The target is a YD repeat-containing protein from a Bacteroidales bacterium.

Target sequence: MKKILSALLLATIVSASALAQEYKGSLLYDVKGDVKEMKVKSKNPLARYAKKLKFADNGQRINDYMTYNDAGLPIGYGMNLGGKVRTLKVEYDASERPSVITMSVDGAIMRIENVYEGDRLASRRLSSPVGTRETVWTYSDEKRDAHGNWTERRVSETVTDRDPSKSGTETYTETREITYR

Starting binder sequence: MRIRVIDLDLDDFSESDLEELFEELFGPSASSYTREERVFLAGVIFVFYDPDEIRKIIKRLRKRRR

Predicted structure:
Amino acid sequence: MKKILSALLLATIVSASALAQEYKGSLLYDVKGDVKEMKVKSKNPLARYAKKLKFADNGQRINDYMTYNDAGLPIGYGMNLGGKVRTLKVEYDASERPSVITMSVDGAIMRIENVYEGDRLASRRLSSPVGTRETVWTYSDEKRDAHGNWTERRVSETVTDRDPSKSGTETYTETREITYR
Amino acid sequence: MRIRVIDLDLDDFSESDLEELFEELFGPSASSYTREERVFLAGVIFVFYDPDEIRKIIKRLRKRRR
């Protein structure tokens, strides 16, 4: 049957074209699929976007500074300020999920460490060996769209500080709107 | 693979600009970070925000300083 043969040929061609896909920029933001843009509402300024983040047809984030590796994953950038280069580097696990984000200057390091439970991002931890605090964001009660990406989630933000009066836990809701091609 | 380095000095940015940016974005919670943490986080916030919007915010903050 001609349709069966054509489907096999199309599946082969699509597989070869998928190997030519240049960029997987949305994976840094825990979003899968052919994302055009997204907007995140959150109390956490490290999770919200003042404007929509946009992605080109080739999967690269529009108007970013990131270097992408040969697998198409964003791996970091450097920022020269005052003769010092501050760098952000992203490490990925075997499933191409961001696992550790390291931010450094002159040997000082801050880290965001991601923990996954199955296919979901369960928590993130921000820490620094030279700082006085650690922050853990723990995620629960996710609502997901038809593409499997979260659009609403509960956040438990726990701050542990050397000064106990600055330590504590706060809960809030994060939402995001994702537009696909 | 070499990570691209942007040169903020050519854009006339300072550490003070980035520290004030952090305070603008984090508001009251900024006091929960050390000074070094605020400058460091502000310096890499371009991953999470549109750089053009950040430039507009920095220009506004500079006017308030003067």
């Amino acid at each position: 049957m001609k349709k069966i043969l054509s489907a096999l040929l199309l599946a082969t061609i699509v597989s070869a074209s998928a190997l030519a896909q240049e960029y997987k920029g949305s994976l840094l933001y825990d979003v899968k699929g052919d994302v055009k843009e997204m907007k995140v509402k959150s109390k956490n300024p490290l999770a919200r976007y003042a404007k929509k983040l946009k992605f080109a047809d080739n999967g690269q984030r529009i108007n970013d500074y990131m270097t992408y590796n040969d697998a198409g994953l964003p791996i970091g950038y450097g920022m020269n300020l005052g003769g010092k280069v501050r760098t952000l580097k992203v490490e990925y696990d075997a499933s191409e999920r961001p696992s550790v984000i390291t931010m450094s200057v002159d040997g000082a390091i801050m880290r965001i460490e991601n923990v996954y439970e199955g296919d979901r991002l369960a928590s993130r931890r921000l820490s620094s060996p030279v700082g006085t605090r650690e922050t853990v964001w723990t995620y629960s009660d996710e609502k997901r769209d038809a593409h499997g990406n979260w659009t609403e989630r509960r956040v438990s933000e726990t701050v542990t500080d050397r000064d106990p009066s600055k330590s504590g836990t706060e809960t809030y809701t994060e939402t995001r709107e994702i537009t696909y091609r | 693979m070499r990570i691209r380095v942007i040169d903020l000095d050519l854009d006339d940015f300072s550490e003070s600009d980035l520290e004030e940016l952090f305070e603008e974005l984090f508001g009251p919670s900024a006091s929960s970070y050390t000074r070094e943490e605020r400058v460091f986080l502000a310096g890499v916030i371009f991953v999470f925000y549109d750089p053009d919007e950040i430039r507009k915010i920095i220009k506004r903050l500079r006017k308030r300083r003067r």

All structures here are modelled, and every statement about binding is a prediction computed from them, not a measurement.

The first candidate changes binder alanine 42 to asparagine and valine 47 to alanine, both in the third helix. Ala42 has no steady partner, while Val47 rests on target Met66 and Leu88, its backbone hydrogen-bonding to Tyr29 and Arg61. The result is a predicted gain, and this becomes the baseline. Ala47 keeps the Arg61 bond and now touches and bonds to target Tyr77. A smaller side chain may let the helix settle, though Asn42, still without a partner, could contribute indirectly.

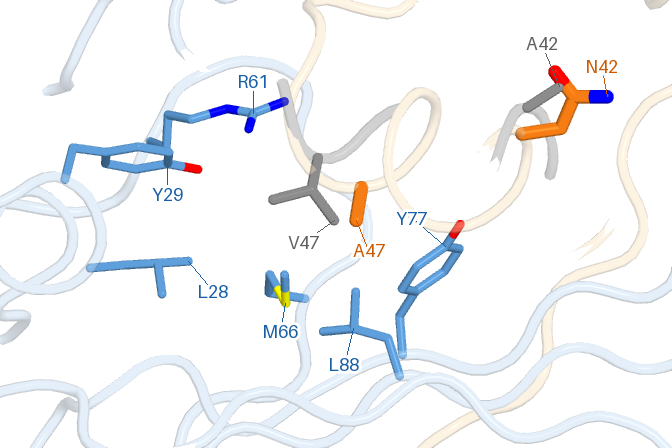
Valine 47 to alanine and alanine 42 to asparagine near target Tyr29, Arg61 and Tyr77, with old side chains gray, new ones orange and target residues blue. In every panel, a dashed line is a polar contact in that particular model; the text follows the consensus of the predictions, so the two can differ.

Next, binder isoleucine 45 goes to asparagine and isoleucine 57 to glutamine. Ile45 only grazes target Leu46, and Ile57 makes no lasting contact. Predicted binding is much weaker. Asn45 finds the backbone of target Pro45, but binder Phe26 loses that proline. Both isoleucines may support the binder's own core, a job polar amides do poorly.

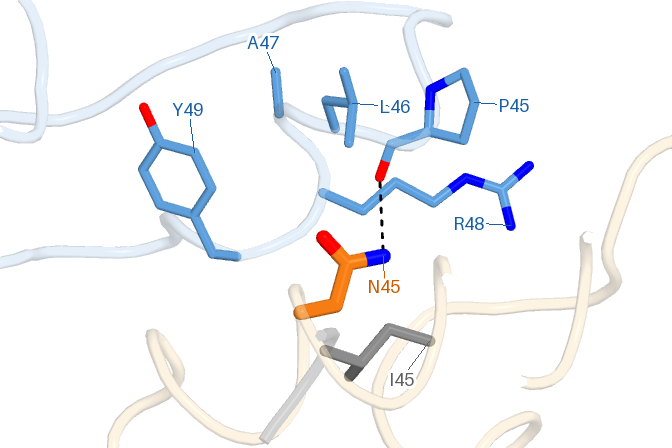
Isoleucine 45 to asparagine beside target Pro45 and Leu46.

Two swaps in the third helix follow, glutamate 37 to tryptophan and leucine 41 to tyrosine. Glu37 touches target Met110 and Pro129 and hydrogen-bonds to Ser128 and Thr132; Leu41 meets target Leu46, Met110 and Leu126. The pair is predicted to be damaging. Trp37 reaches target Leu126 and Arg133 but forfeits the hydrogen bonds, and Tyr41 retains only Leu46. The rings probably fit this patch less well.

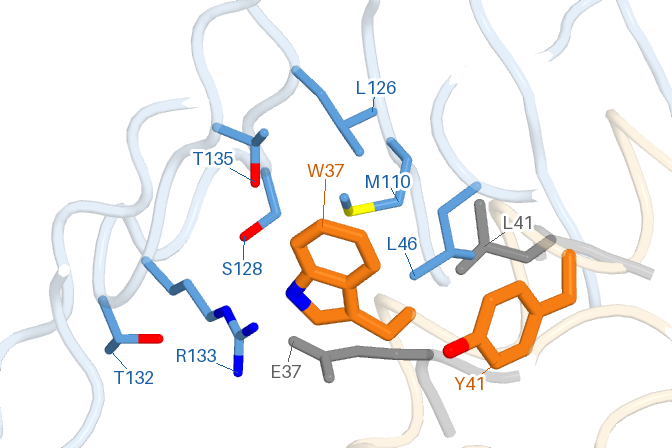
Glutamate 37 to tryptophan and leucine 41 to tyrosine among target Leu46, Met110, Leu126 and Arg133.

The fourth candidate takes binder leucine 18 to lysine and tyrosine 49 to valine. Leu18, in the first helix, lies against target Leu81. The loop residue Tyr49 touches the target's own Tyr49 and Ala50 and hydrogen-bonds to Pro45 and Arg61. A large predicted loss follows, and the binder shifts position. Lys18 lets go of the target, and Val49 keeps only the target tyrosine, so two anchors seem to weaken at once.

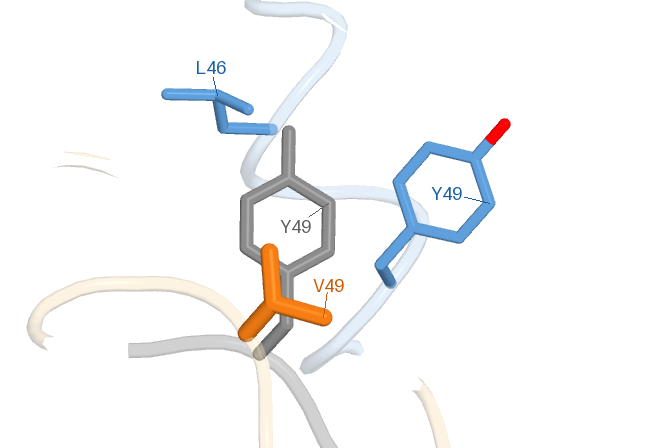
Tyrosine 49 to valine near target Leu46 and Tyr49, with the old binder overlaid on the new pose.

Binder leucine 10, a loop residue with no steady partner, then goes to valine, and phenylalanine 46, which sits on target Tyr77 and Met79, to tryptophan. Predicted binding is essentially unchanged, so the baseline stays. Val10 remains unengaged, and Trp46 holds Met79 while exchanging Tyr77 for Tyr65. This site apparently has room for either ring.

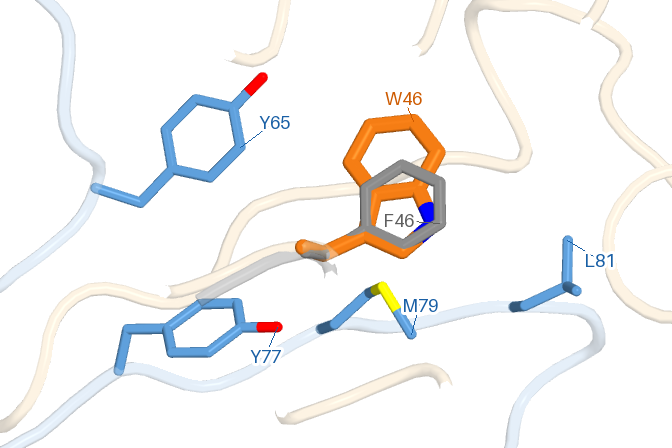
Phenylalanine 46 to tryptophan beside target Tyr65, Tyr77 and Met79.

Another candidate combines binder phenylalanine 26 to tryptophan with serine 32 to aspartate. Phe26 covers target Pro45 and Leu46, and Ser32, in the second helix, hydrogen-bonds to target Arg133. These swaps are predicted to be tolerated, without displacing the baseline. Trp26 keeps both partners, while Asp32 forms a salt bridge with Arg133 and touches target Lys166. An exposed bridge may do little more than the bonds it replaces.

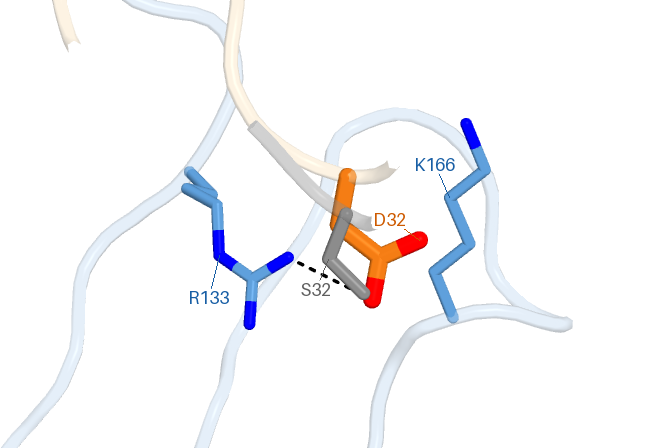
Serine 32 to aspartate near target Arg133 and Lys166.

Now binder isoleucine 3 goes to leucine and isoleucine 45 to serine. Ile3 lies across target Gly76, Tyr77 and Lys89; Ile45 just brushes target Leu46. Predicted binding is reduced. Leu3 keeps its partners and adds Thr67 and Ile75, whereas Ser45 has none. Suspicion falls again on removing the hydrophobic side chain at 45, though the swaps cannot be separated.

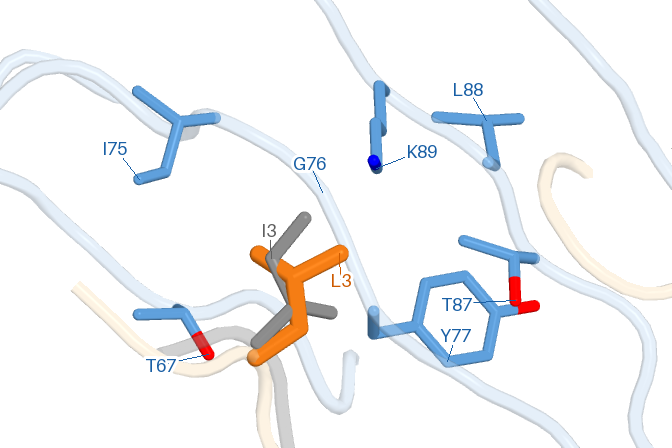
Isoleucine 3 to leucine over target Ile75, Gly76, Tyr77 and Lys89.

The eighth candidate changes binder phenylalanine 40 to lysine and tyrosine 49 to aspartate. Phe40 fills a broad target patch that includes Met103, Val105, Ile109 and Met110, and binder Tyr49 bonds to target Pro45 and Arg61. This is predicted to be severely damaging, and the binder moves. Lys40 keeps only Met110, and Asp49 hardly reaches target Arg61 and Tyr77. Charged side chains are likely poor substitutes for rings on these largely nonpolar surfaces.

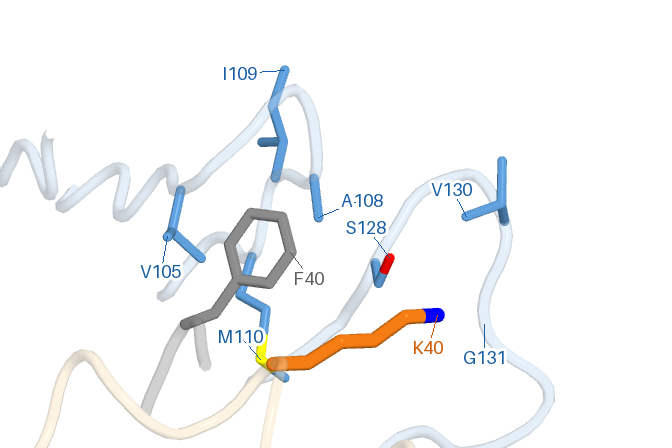
Phenylalanine 40 to lysine by target Val105, Ala108, Ile109 and Met110.

Binder valine 5 to serine comes with isoleucine 45 to proline. Val5, on the binder's strand, rests against target Gly78 and Val85, while Ile45 skims target Leu46. Predicted binding is far weaker. Ser5 loses Val85, its neighbour Ile6 loses target Tyr77 and Met79, and Pro45 scarcely meets target Tyr49. Serine probably loosens the strand, and proline, lacking a backbone NH, may distort the third helix.

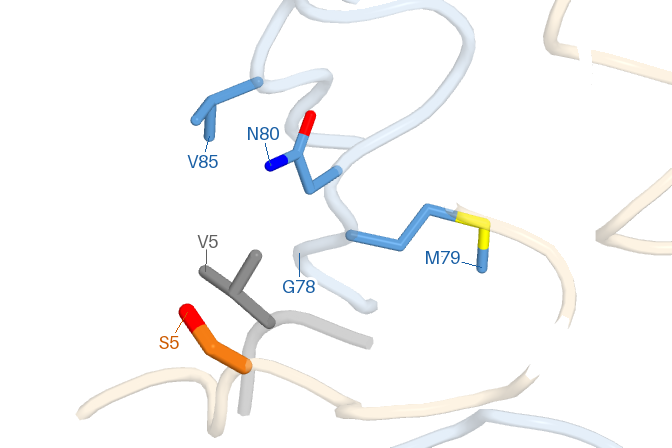
Valine 5 to serine near target Gly78 and Val85.

In the binder's second helix, serine 29 and serine 32 both go to arginine. Ser29 has no regular partner, and Ser32 hydrogen-bonds to target Arg133. The pair is predicted to be advantageous and becomes the baseline. Arg29 touches target Lys43 and forms salt bridges with Glu157 and Glu170. Arg32 keeps the backbone bond to Arg133, also bridges to Glu157 and lies on Val159. Long, positive side chains appear to reach an acidic patch the serines could not.

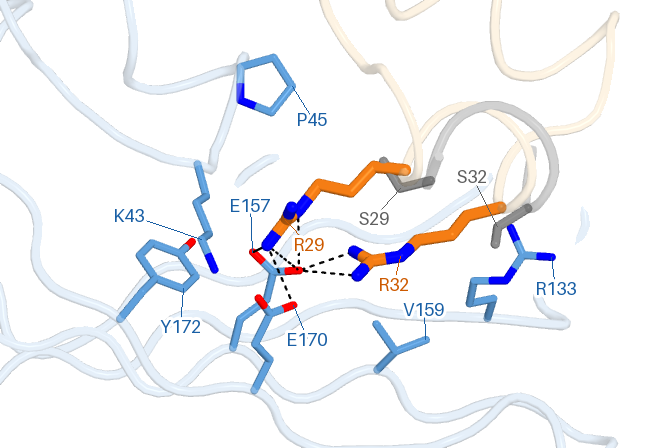
Serines 29 and 32 to arginine near target Lys43, Arg133, Glu157 and Glu170.

The eleventh candidate takes binder arginine 32 to lysine and alanine 47 to leucine. Arg32 engages target Arg133, Glu157 and Val159; Ala47 here touches target Tyr77 and Leu88 and bonds to Arg61. The predicted loss is large. Lys32 gives up Val159 but bridges to both Glu157 and Glu170, and Leu47 keeps its partners and adds backbone bonds. The contacts do not explain the drop, although crowding at 47 would fit the earlier gain with alanine.

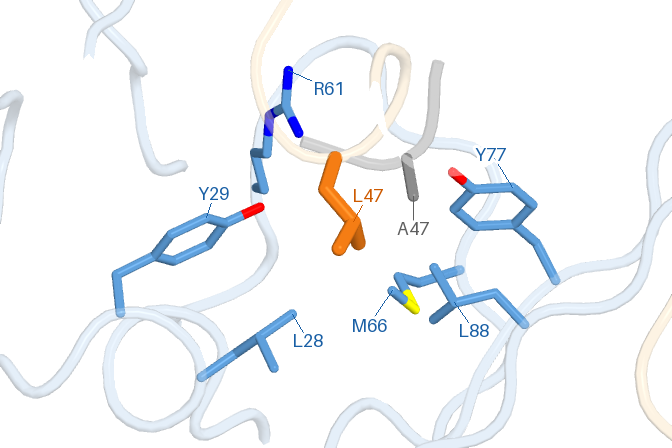
Alanine 47 to leucine among target Tyr29, Arg61, Tyr77 and Leu88.

Binder tyrosine 33 then goes to glutamate and glutamate 53 to arginine. Tyr33, in a loop, lightly touches target Leu126, Arg133 and Thr135, and Glu53, in the fourth helix, sits against target Ala50 and Lys51. Predicted binding is sharply reduced, and the binder is repositioned. Neither new residue holds a contact. Arg53 may be repelled by Lys51, and Tyr33 may matter more than its light contacts suggest.

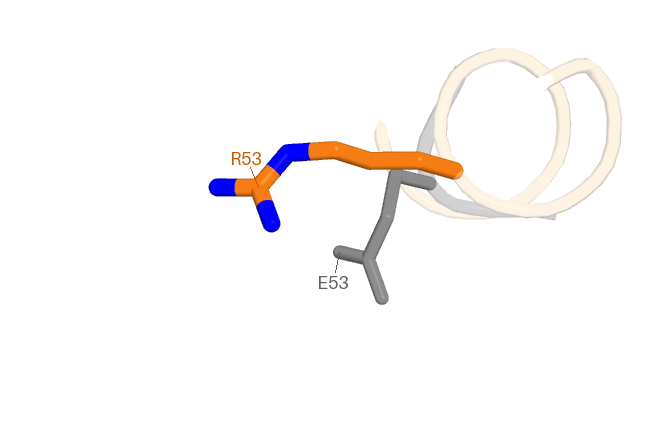
Glutamate 53 to arginine, with the old binder overlaid on the new pose and no target residue near enough to draw.

Next come binder leucine 8 to phenylalanine and leucine 25 to arginine. Leu8 touches target Met79 and Leu81 and pairs its backbone with Asn80; the backbone of Leu25 bonds to target Arg48. The combination is predicted to be strongly damaging. The backbone bonds survive, but Phe8 trades Leu81 for Tyr65, and Arg25 puts a positive charge next to Arg48. Repulsion and a poorer fit could both contribute.

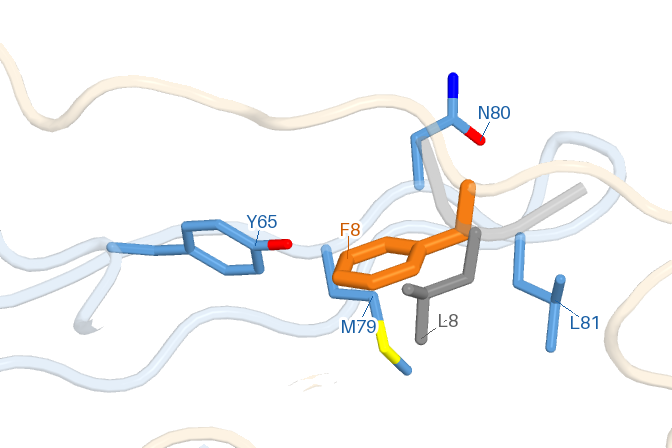
Leucine 8 to phenylalanine near target Tyr65, Met79, Asn80 and Leu81.

Binder isoleucine 3 to leucine returns, now with leucine 41 to arginine. Ile3 contacts target Thr67, Gly76, Tyr77 and Thr87, and Leu41 sits among target Leu46, Met110 and Leu126. Predicted binding is much weaker. Leu3 stays on the same stretch of the target, while Arg41 loses Met110 and carries a charge between two leucines. That seems the likelier cost, though Leu3 has now featured in two losses.

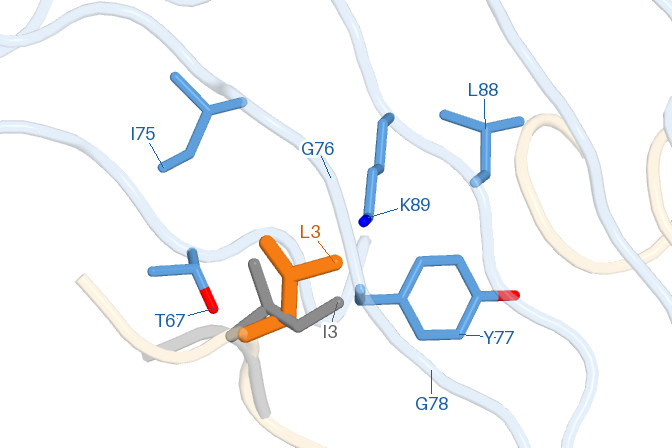
Isoleucine 3 to leucine beside target Ile75, Gly76, Tyr77 and Lys89.

The fifteenth candidate changes binder arginine 4 and tyrosine 33 to leucine. Arg4 makes backbone hydrogen bonds to target Thr67 and Gly78, and Tyr33 brushes target Leu126, Arg133 and Thr135. A large predicted loss results. Leu4 preserves both bonds, and Leu33 only skims Arg133. These small contact changes leave the outcome unexplained, but both replacements of Tyr33 accompany steep losses.

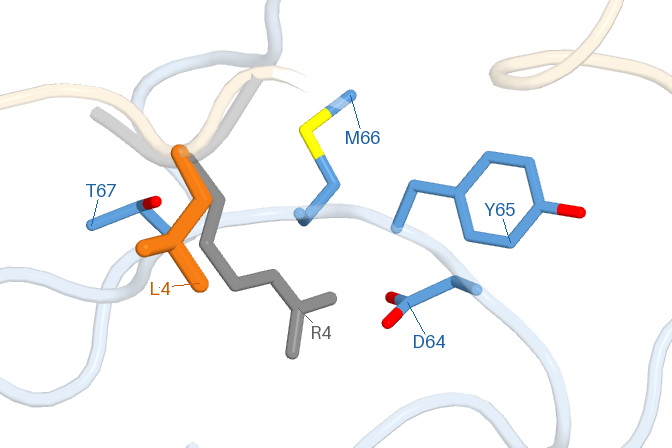
Arginine 4 to leucine near target Tyr65, Met66 and Thr67.

Binder leucine 8 to methionine is paired with glutamate 37 to arginine. Leu8 lies on target Met79 and Leu81, while Glu37 touches target Met110, hydrogen-bonds to Ser128 and forms a salt bridge with Arg133. Predicted binding is greatly reduced. Met8 keeps its partners and adds Tyr65. Arg37 bonds to the Arg133 backbone but loses Ser128 and the salt bridge, making charge reversal the more plausible cause.

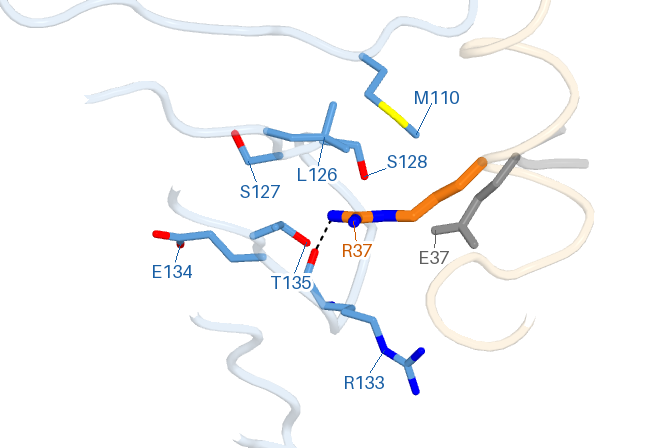
Glutamate 37 to arginine near target Met110, Ser128 and Arg133.

Then binder glycine 43 goes to glutamate and glutamate 53 to aspartate. Gly43, in the third helix, offers only a backbone bond to target Tyr77, and Glu53 touches target Ala50 and Lys51. This brings a predicted gain, and the baseline takes both swaps. Asp53 keeps the same partners. Glu43 retains the bond and extends against target Met79, Arg86, Leu88 and Met103. It probably fills a gap and steadies the helix, and Arg86 may accommodate its charge, though the aspartate could share the credit.

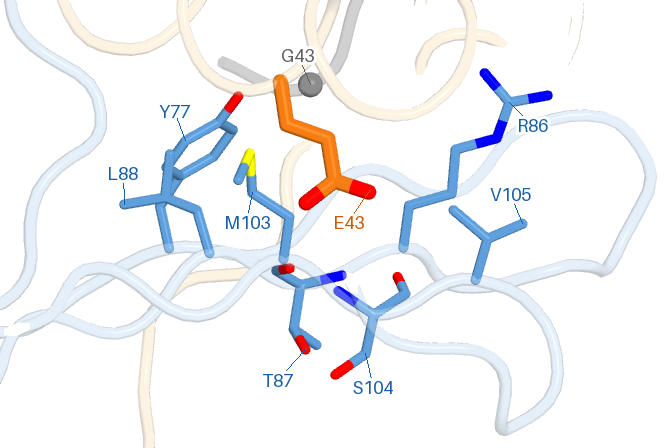
Glycine 43 to glutamate among target Tyr77, Arg86, Leu88 and Met103.

That candidate is the best overall, with predicted binding far stronger than at the start and a confidently modelled interface. It carries Arg29, Arg32, Asn42, Glu43, Ala47 and Asp53.

Final binder sequence: MRIRVIDLDLDDFSESDLEELFEELFGPRASRYTREERVFLNEVIFAFYDPDDIRKIIKRLRKRRR

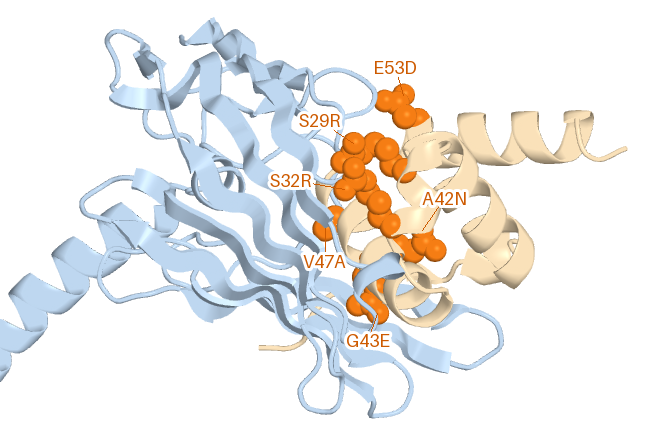
The final complex, with the target pale blue, the binder pale orange and side chains that differ from the start as orange spheres.

Since every swap came in a pair, preferences at single positions are inferences. The predictions favor a binder whose residues 4 to 8 pair backbones with target Gly78 and Asn80, with Val5, Ile6 and Leu8 providing hydrophobic cover and Leu18 meeting target Leu81. In the third helix they favor aromatic Phe40 on the target's Met103 to Met110 patch, leucine at 41, glutamate at 43, isoleucine at 45 and a small residue at 47. Binder Tyr33 and Tyr49 are worth keeping, and positions 26 and 46 accept either phenylalanine or tryptophan.

Around that core, the models favor matched charges: binder arginines at 29 and 32 facing target Glu157 and Glu170, Glu37 facing target Arg133, and an acid at 53 near target Lys51. They disfavor charges at the nonpolar binder positions 18, 40 and 41, positive side chains at 25, 37 or 53 beside the target's basic residues, and polar residues or proline at 45.